A helical minibinder for a Hoyosella HEPN domain protein

The surface covered by the binder is formed mainly by two helices of the target, a SAV-6107-like HEPN domain-containing protein from Hoyosella. Acidic side chains run across its middle, with small hydrophobic residues toward one end and an exposed phenylalanine and several arginines toward the other. The binder, 63 residues long, lays two helices of its own over this surface. All structures and binding effects described here are model predictions, and experiments might show something different.

Target sequence: MRSQMSPAPCVSRPGAGVAAARARDLLRRADQLHAESVSECRADDKFRAAYLAALRGAATVLALYDKPQRRGRRTRNAWVLLEGVSEEWARWSGEFATYSRRRTAFEAGIASATLAEADGLCQLAGEFLDVVHETVFGLREPGAA

Starting binder sequence: MRRRERMLREFRRLLRRAGFIIRFAEDTARDPGVSREEVREAFRDVREMLRLVERFRRKLLAQ

Substitutions always refer to the binder. Each candidate is compared with the parent sequence, the best design up to that point.

The first candidate combines R3Y and F24L in helix 1. R3 hydrogen bonds to the backbone of target S39 and touches C41, while F24 rests on target F137. Predicted binding is much weaker, and no reliable binding mode emerges. A smaller residue may cover F137 poorly, but the effects of the two substitutions cannot be separated.

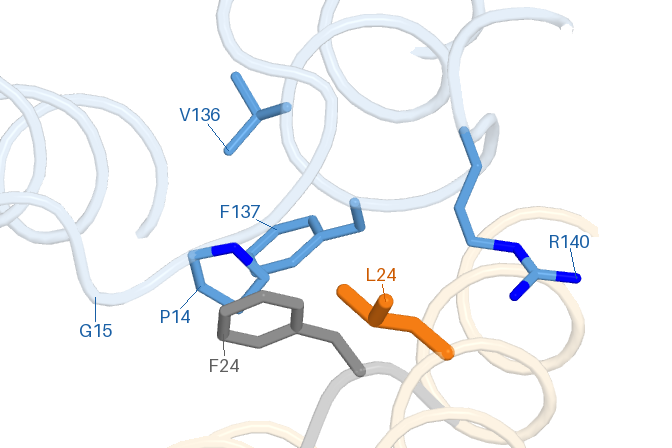
F24L near target P14, G15 and F137, with the old side chain in gray, the new one in orange and target residues in blue. Dashes in these pictures mark polar contacts in a single prediction; the discussion ignores those that don't recur across predictions.

L52I alters a helix 2 leucine that lies against target D31, Q32 and A35. This candidate underperforms in silico. Isoleucine keeps D31 and Q32 but no longer reaches A35. It branches closer to the backbone than leucine, a shape that probably suits both the site and the helix less well.

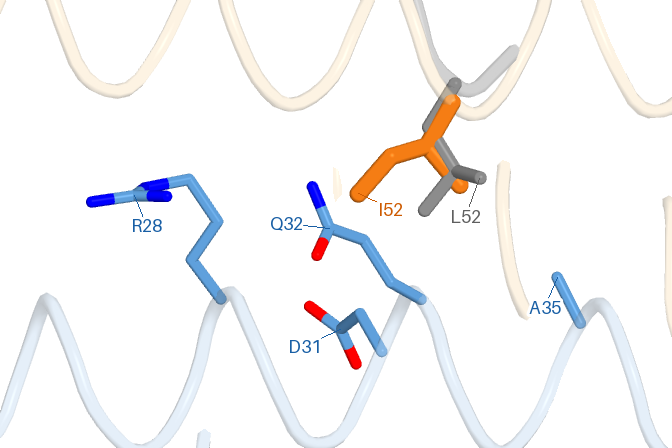
L52I beside target D31, Q32 and A35.

R17L replaces a helix 1 arginine that forms salt bridges with target D31 and D130, hydrogen bonds to the G126 backbone and leans on H133. The substitution is expected to hurt badly, leaving the binder without a dependable placement. Leucine is shorter and cannot donate a hydrogen bond, so it probably leaves the aspartates without a partner.

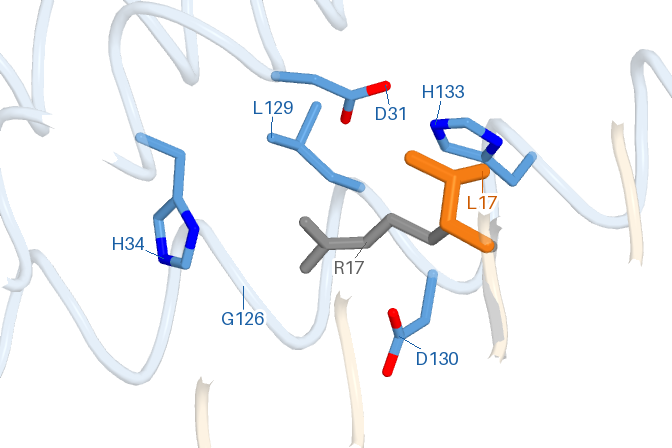
R17L overlaid on the parent's pose, with target D31, G126, D130 and H133.

R3Q changes the arginine near the binder's N-terminus that meets target S39 and C41. Predicted affinity increases greatly, and this becomes the parent sequence. Glutamine hydrogen bonds to the backbone of target V38 instead. Elsewhere, binder F20 gains contact with target F137, while binder M7, R13 and I21 each give up some packing. A shorter, neutral donor may let the helix settle more favorably, although the contacts alone do not explain so large a gain.

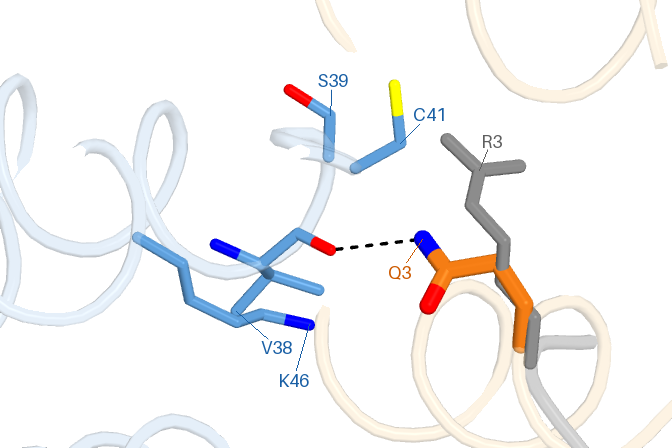
R3Q with target V38, S39, C41 and K46.

E10K and F20L come together in helix 1. E10 hydrogen bonds to target H34 and touches V38, and F20 covers target H133, E134 and F137. The candidate is predicted to bind more weakly. K10 keeps its predecessor's contacts and adds target A35 and a salt bridge to D31, whereas L20 touches only L139. Binder R17 also loses its bond to the G126 backbone. Losing F137 at position 20 may contribute, but neither substitution is tested alone.

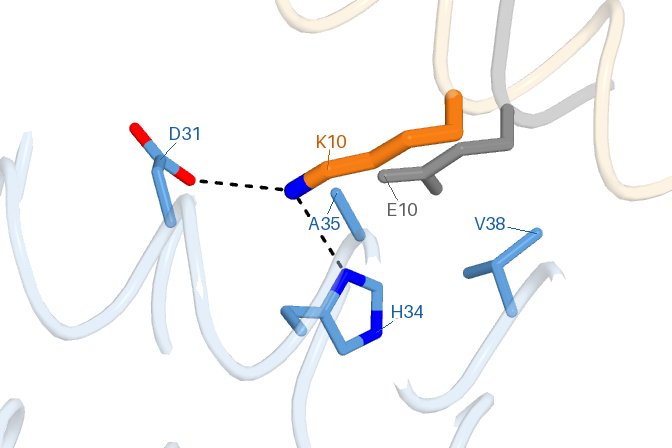
E10K with target D31, H34, A35 and V38.

Another helix 1 pair is R6V with R17L. R6 forms a salt bridge with target D119, and R17 engages target D31, G126, L129, D130 and H133. Predicted affinity decreases sharply, with no convincing complex. Both substitutions remove a positive charge facing acidic residues, but R17L is already very damaging alone, so little can be concluded about R6V.

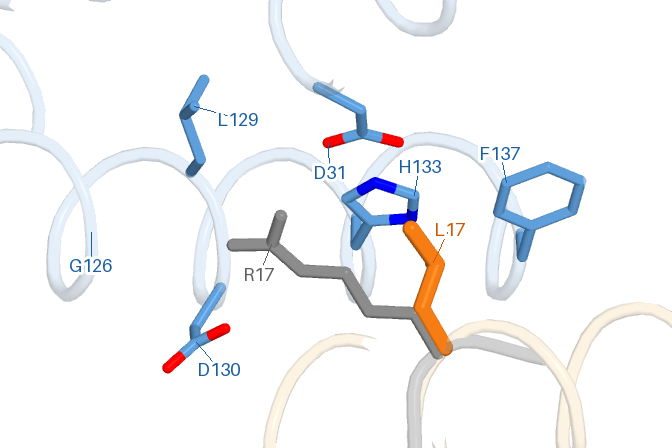
R17L superimposed on the parent's pose, near target D31, L129, D130 and H133.

In helix 2, F56L replaces a ring seated on target A35 and V38. Predicted binding is far weaker. Leucine retains only V38, and binder Q3 loses its backbone hydrogen bond. New contacts from binder M7 to target V38 and S39, and from binder R9 to target Q123, do not compensate. These small target side chains probably need a broad partner to bury them.

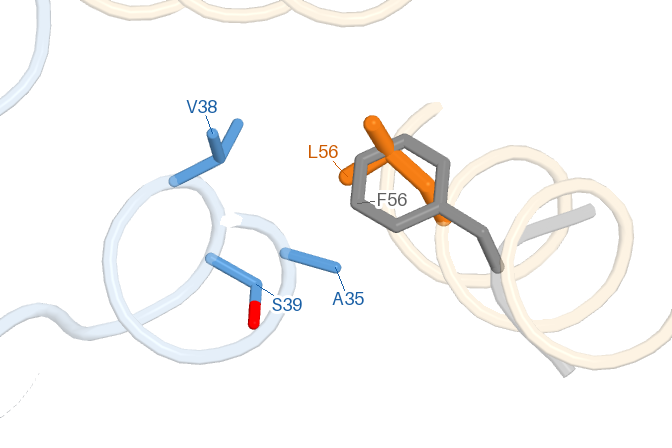
F56L against target A35, V38 and S39.

R17W is paired with E41R. R17 holds the contacts around target D31 and D130 described above, and E41, in helix 2, forms a salt bridge with target R24. The candidate outperforms in silico and is adopted as the parent sequence. W17 lies against target D31, L129 and H133 and hydrogen bonds to D130, while binder M7 gains contact with target S39. R41 sits near the like charge of target R24, which would ordinarily be unfavorable. Tryptophan is therefore the more plausible source of the gain, since it offers a wide surface and, unlike leucine, a hydrogen bond donor, but no candidate isolates it.

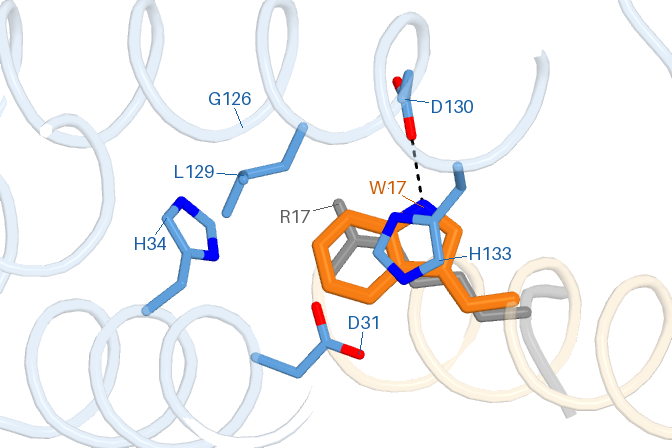
R17W among target D31, L129, D130 and H133.

P32G affects the loop between the binder's helices, where the proline makes no persistent contact with the target. It is expected to hurt severely, and the model cannot place the binder with confidence. Contacts offer no explanation. Exchanging the most constrained residue for the most flexible may loosen the turn that aligns the helices.

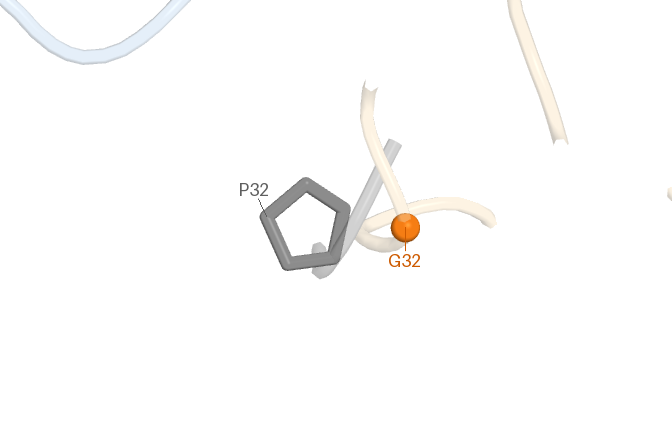
P32G overlaid on the parent's pose, with no target residue close enough to be drawn.

The next candidate carries D31G and D45P. Binder D31, in the loop, has no steady target contact in this parent, and D45, in helix 2, pairs with target R24 while lying near target D25. Predicted affinity falls steeply, and no well-defined complex is found. Proline removes the salt bridge and probably disrupts the helix, although the added loop flexibility from glycine may also matter.

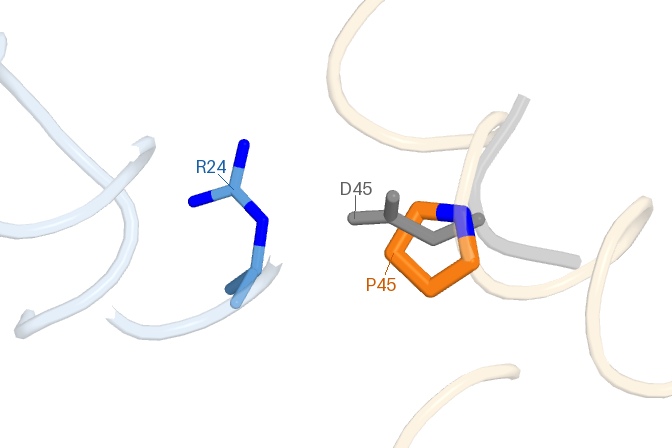
D45P superimposed on the parent's pose, beside target R24.

K59E reverses the charge of a lysine near the end of helix 2 that hydrogen bonds to target S39. The candidate is predicted to bind much more weakly. Glutamate only grazes S39, and the binder shifts on the target. The long, positively charged donor seems to help hold this end in position.

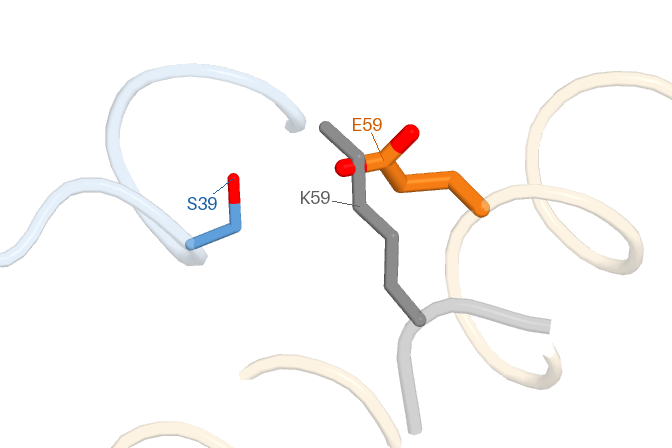
K59E next to target S39.

F20V shrinks a helix 1 residue spread over target H133, E134, F137 and L139. Predicted binding is stronger, and the substitution is carried into the parent sequence. Valine keeps F137 and L139. Binder R16 moves its salt bridge from target D130 to E134, W17 trades packing on target D31 for D130, and F24 reaches target A16, while binder R13 leaves target G126. A compact side chain may give its neighbors room to settle. Reduced size is not necessarily enough, since the earlier leucine, introduced with E10K, misses F137.

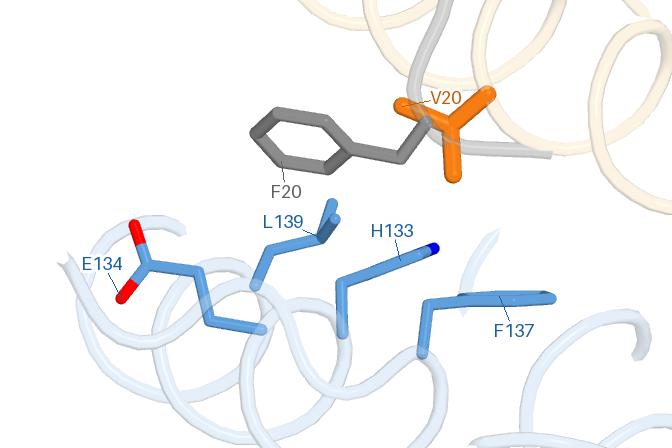
F20V with target H133, E134, F137 and L139.

R16T and K59N alter one residue in each helix: R16 pairs with target E134, and K59 hydrogen bonds to target S39. The candidate underperforms by a wide margin in silico and has no trustworthy pose. Both replacements are shorter and neutral, so they may fail to reach those partners. How the loss divides between them is unknown.

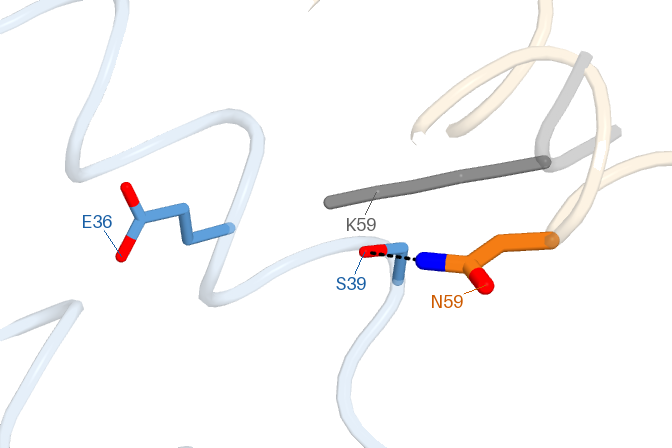
K59N near target E36 and S39.

R13L replaces the binder's helix 1 arginine that now bridges target D31 and D130. Predicted affinity decreases greatly, and the binder's placement becomes uncertain. With tryptophan at position 17, this arginine supplies the positive charge for both aspartates, a role leucine cannot fill.

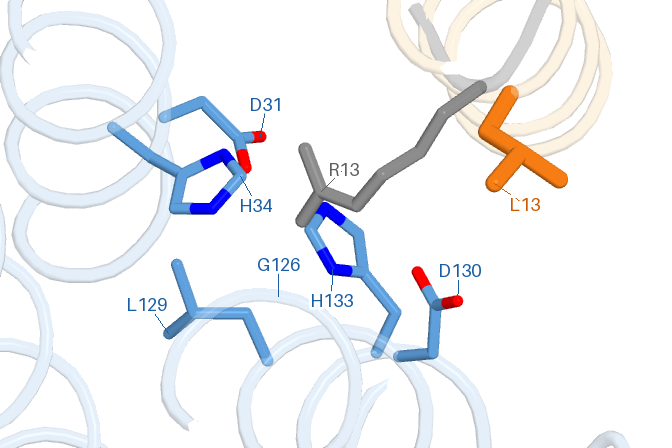
R13L overlaid on the parent's pose, with target D31, H34 and D130.

R13L is also combined with L52V, changing both that arginine and the helix 2 leucine resting on target D31 and Q32. The pair is expected to hurt heavily, again without a reliable complex. R13L alone could account for this, so the effect of valine remains unresolved.

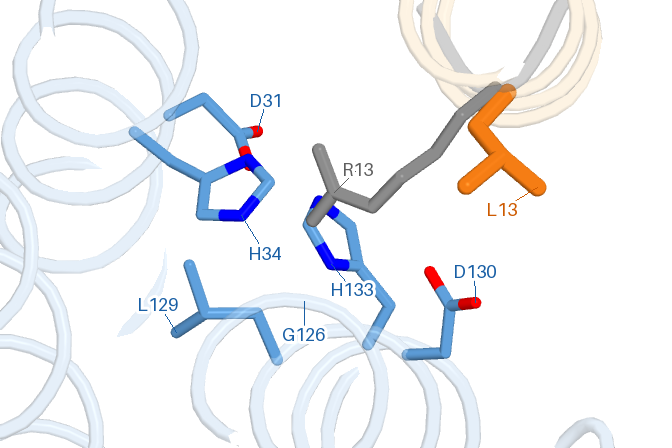
R13L from the paired candidate, superimposed on the parent's pose near target D31 and D130.

D27F changes an aspartate late in helix 1 that makes only marginal contact with R13 of the target. Predicted binding is much weaker, with no credible binding mode. So slight a contact hardly explains the result. The aspartate may complement the nearby positive charge, or a bulky ring may not fit beside the target's loop.

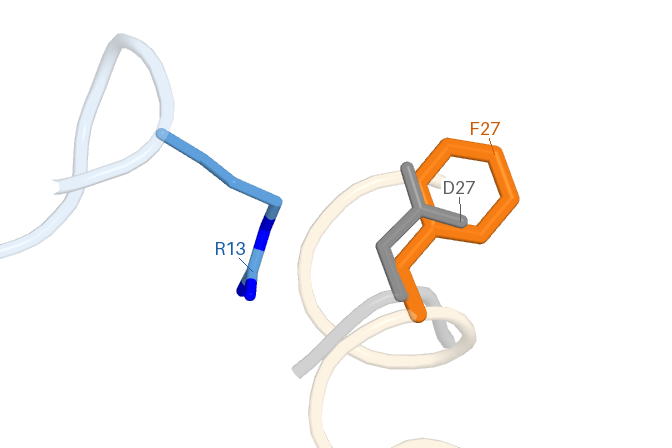
D27F overlaid on the parent's pose, near target R13.

L52Y enlarges the helix 2 leucine that contacts target D31 and Q32. The candidate is predicted to bind more weakly. Tyrosine touches target Q32 and A35 and hydrogen bonds to the Q32 backbone, but it leaves D31. Binder F56 also loses target V38, and K59 loses target S39. The ring may displace the end of the helix. Together with the isoleucine result, this suggests that overall fit matters more here than reaching A35.

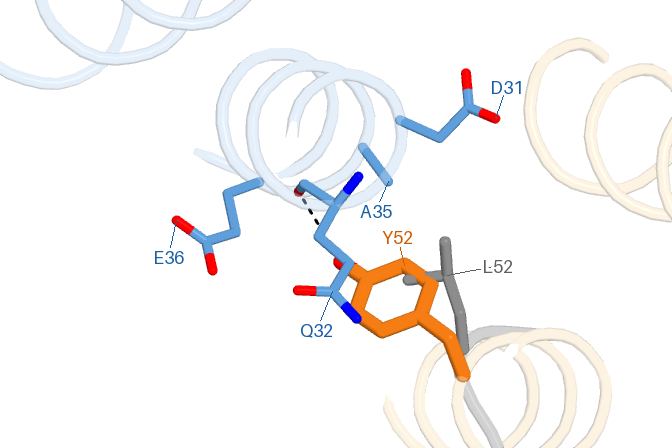
L52Y with target D31, Q32, A35 and E36.

The best design overall is the F20V candidate, which carries R3Q, R17W, F20V and E41R. It is predicted to bind much more tightly than the starting binder, and its interface is modelled with confidence.

Final binder sequence: MRQRERMLREFRRLLRWAGVIIRFAEDTARDPGVSREEVRRAFRDVREMLRLVERFRRKLLAQ

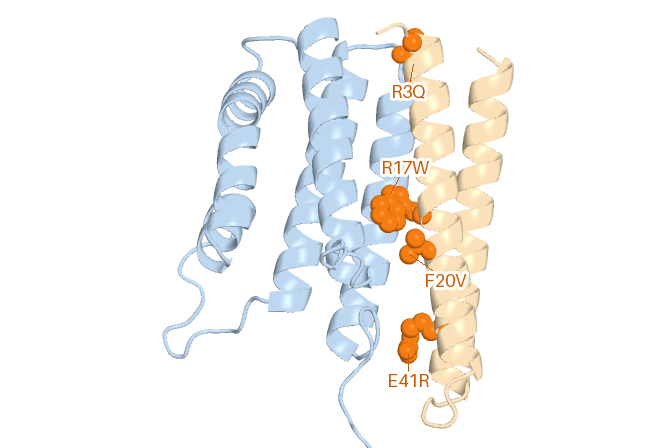
The whole final complex, with the target in pale blue, the binder in pale orange and side chains that differ from the start as orange spheres.

The predictions favor a binder that answers the target's acidic center with charge and hydrogen bond donors. Arginine at position 13 bridges target D31 and D130, and position 17 takes a large donor, arginine or tryptophan, that also covers target H133. Around target F137, a compact valine at position 20 is preferred to phenylalanine, with I21 and F24 completing the hydrophobic cover. Along the target helix running from D31 to S39, the favored residues are leucine at 52, a broad ring at 56, lysine at 59 and glutamine at 3. Binder R6, R16 and D45 pair with target D119, E134 and R24 respectively, although their individual importance is untested.

The same predictions argue against leucine at 13, 17 or 56, isoleucine or tyrosine at 52, an acid at 59 and phenylalanine at 27. They also favor keeping the loop proline at 32 and, less certainly, keeping proline out of helix 2, probably because the interface depends on both helices staying aligned.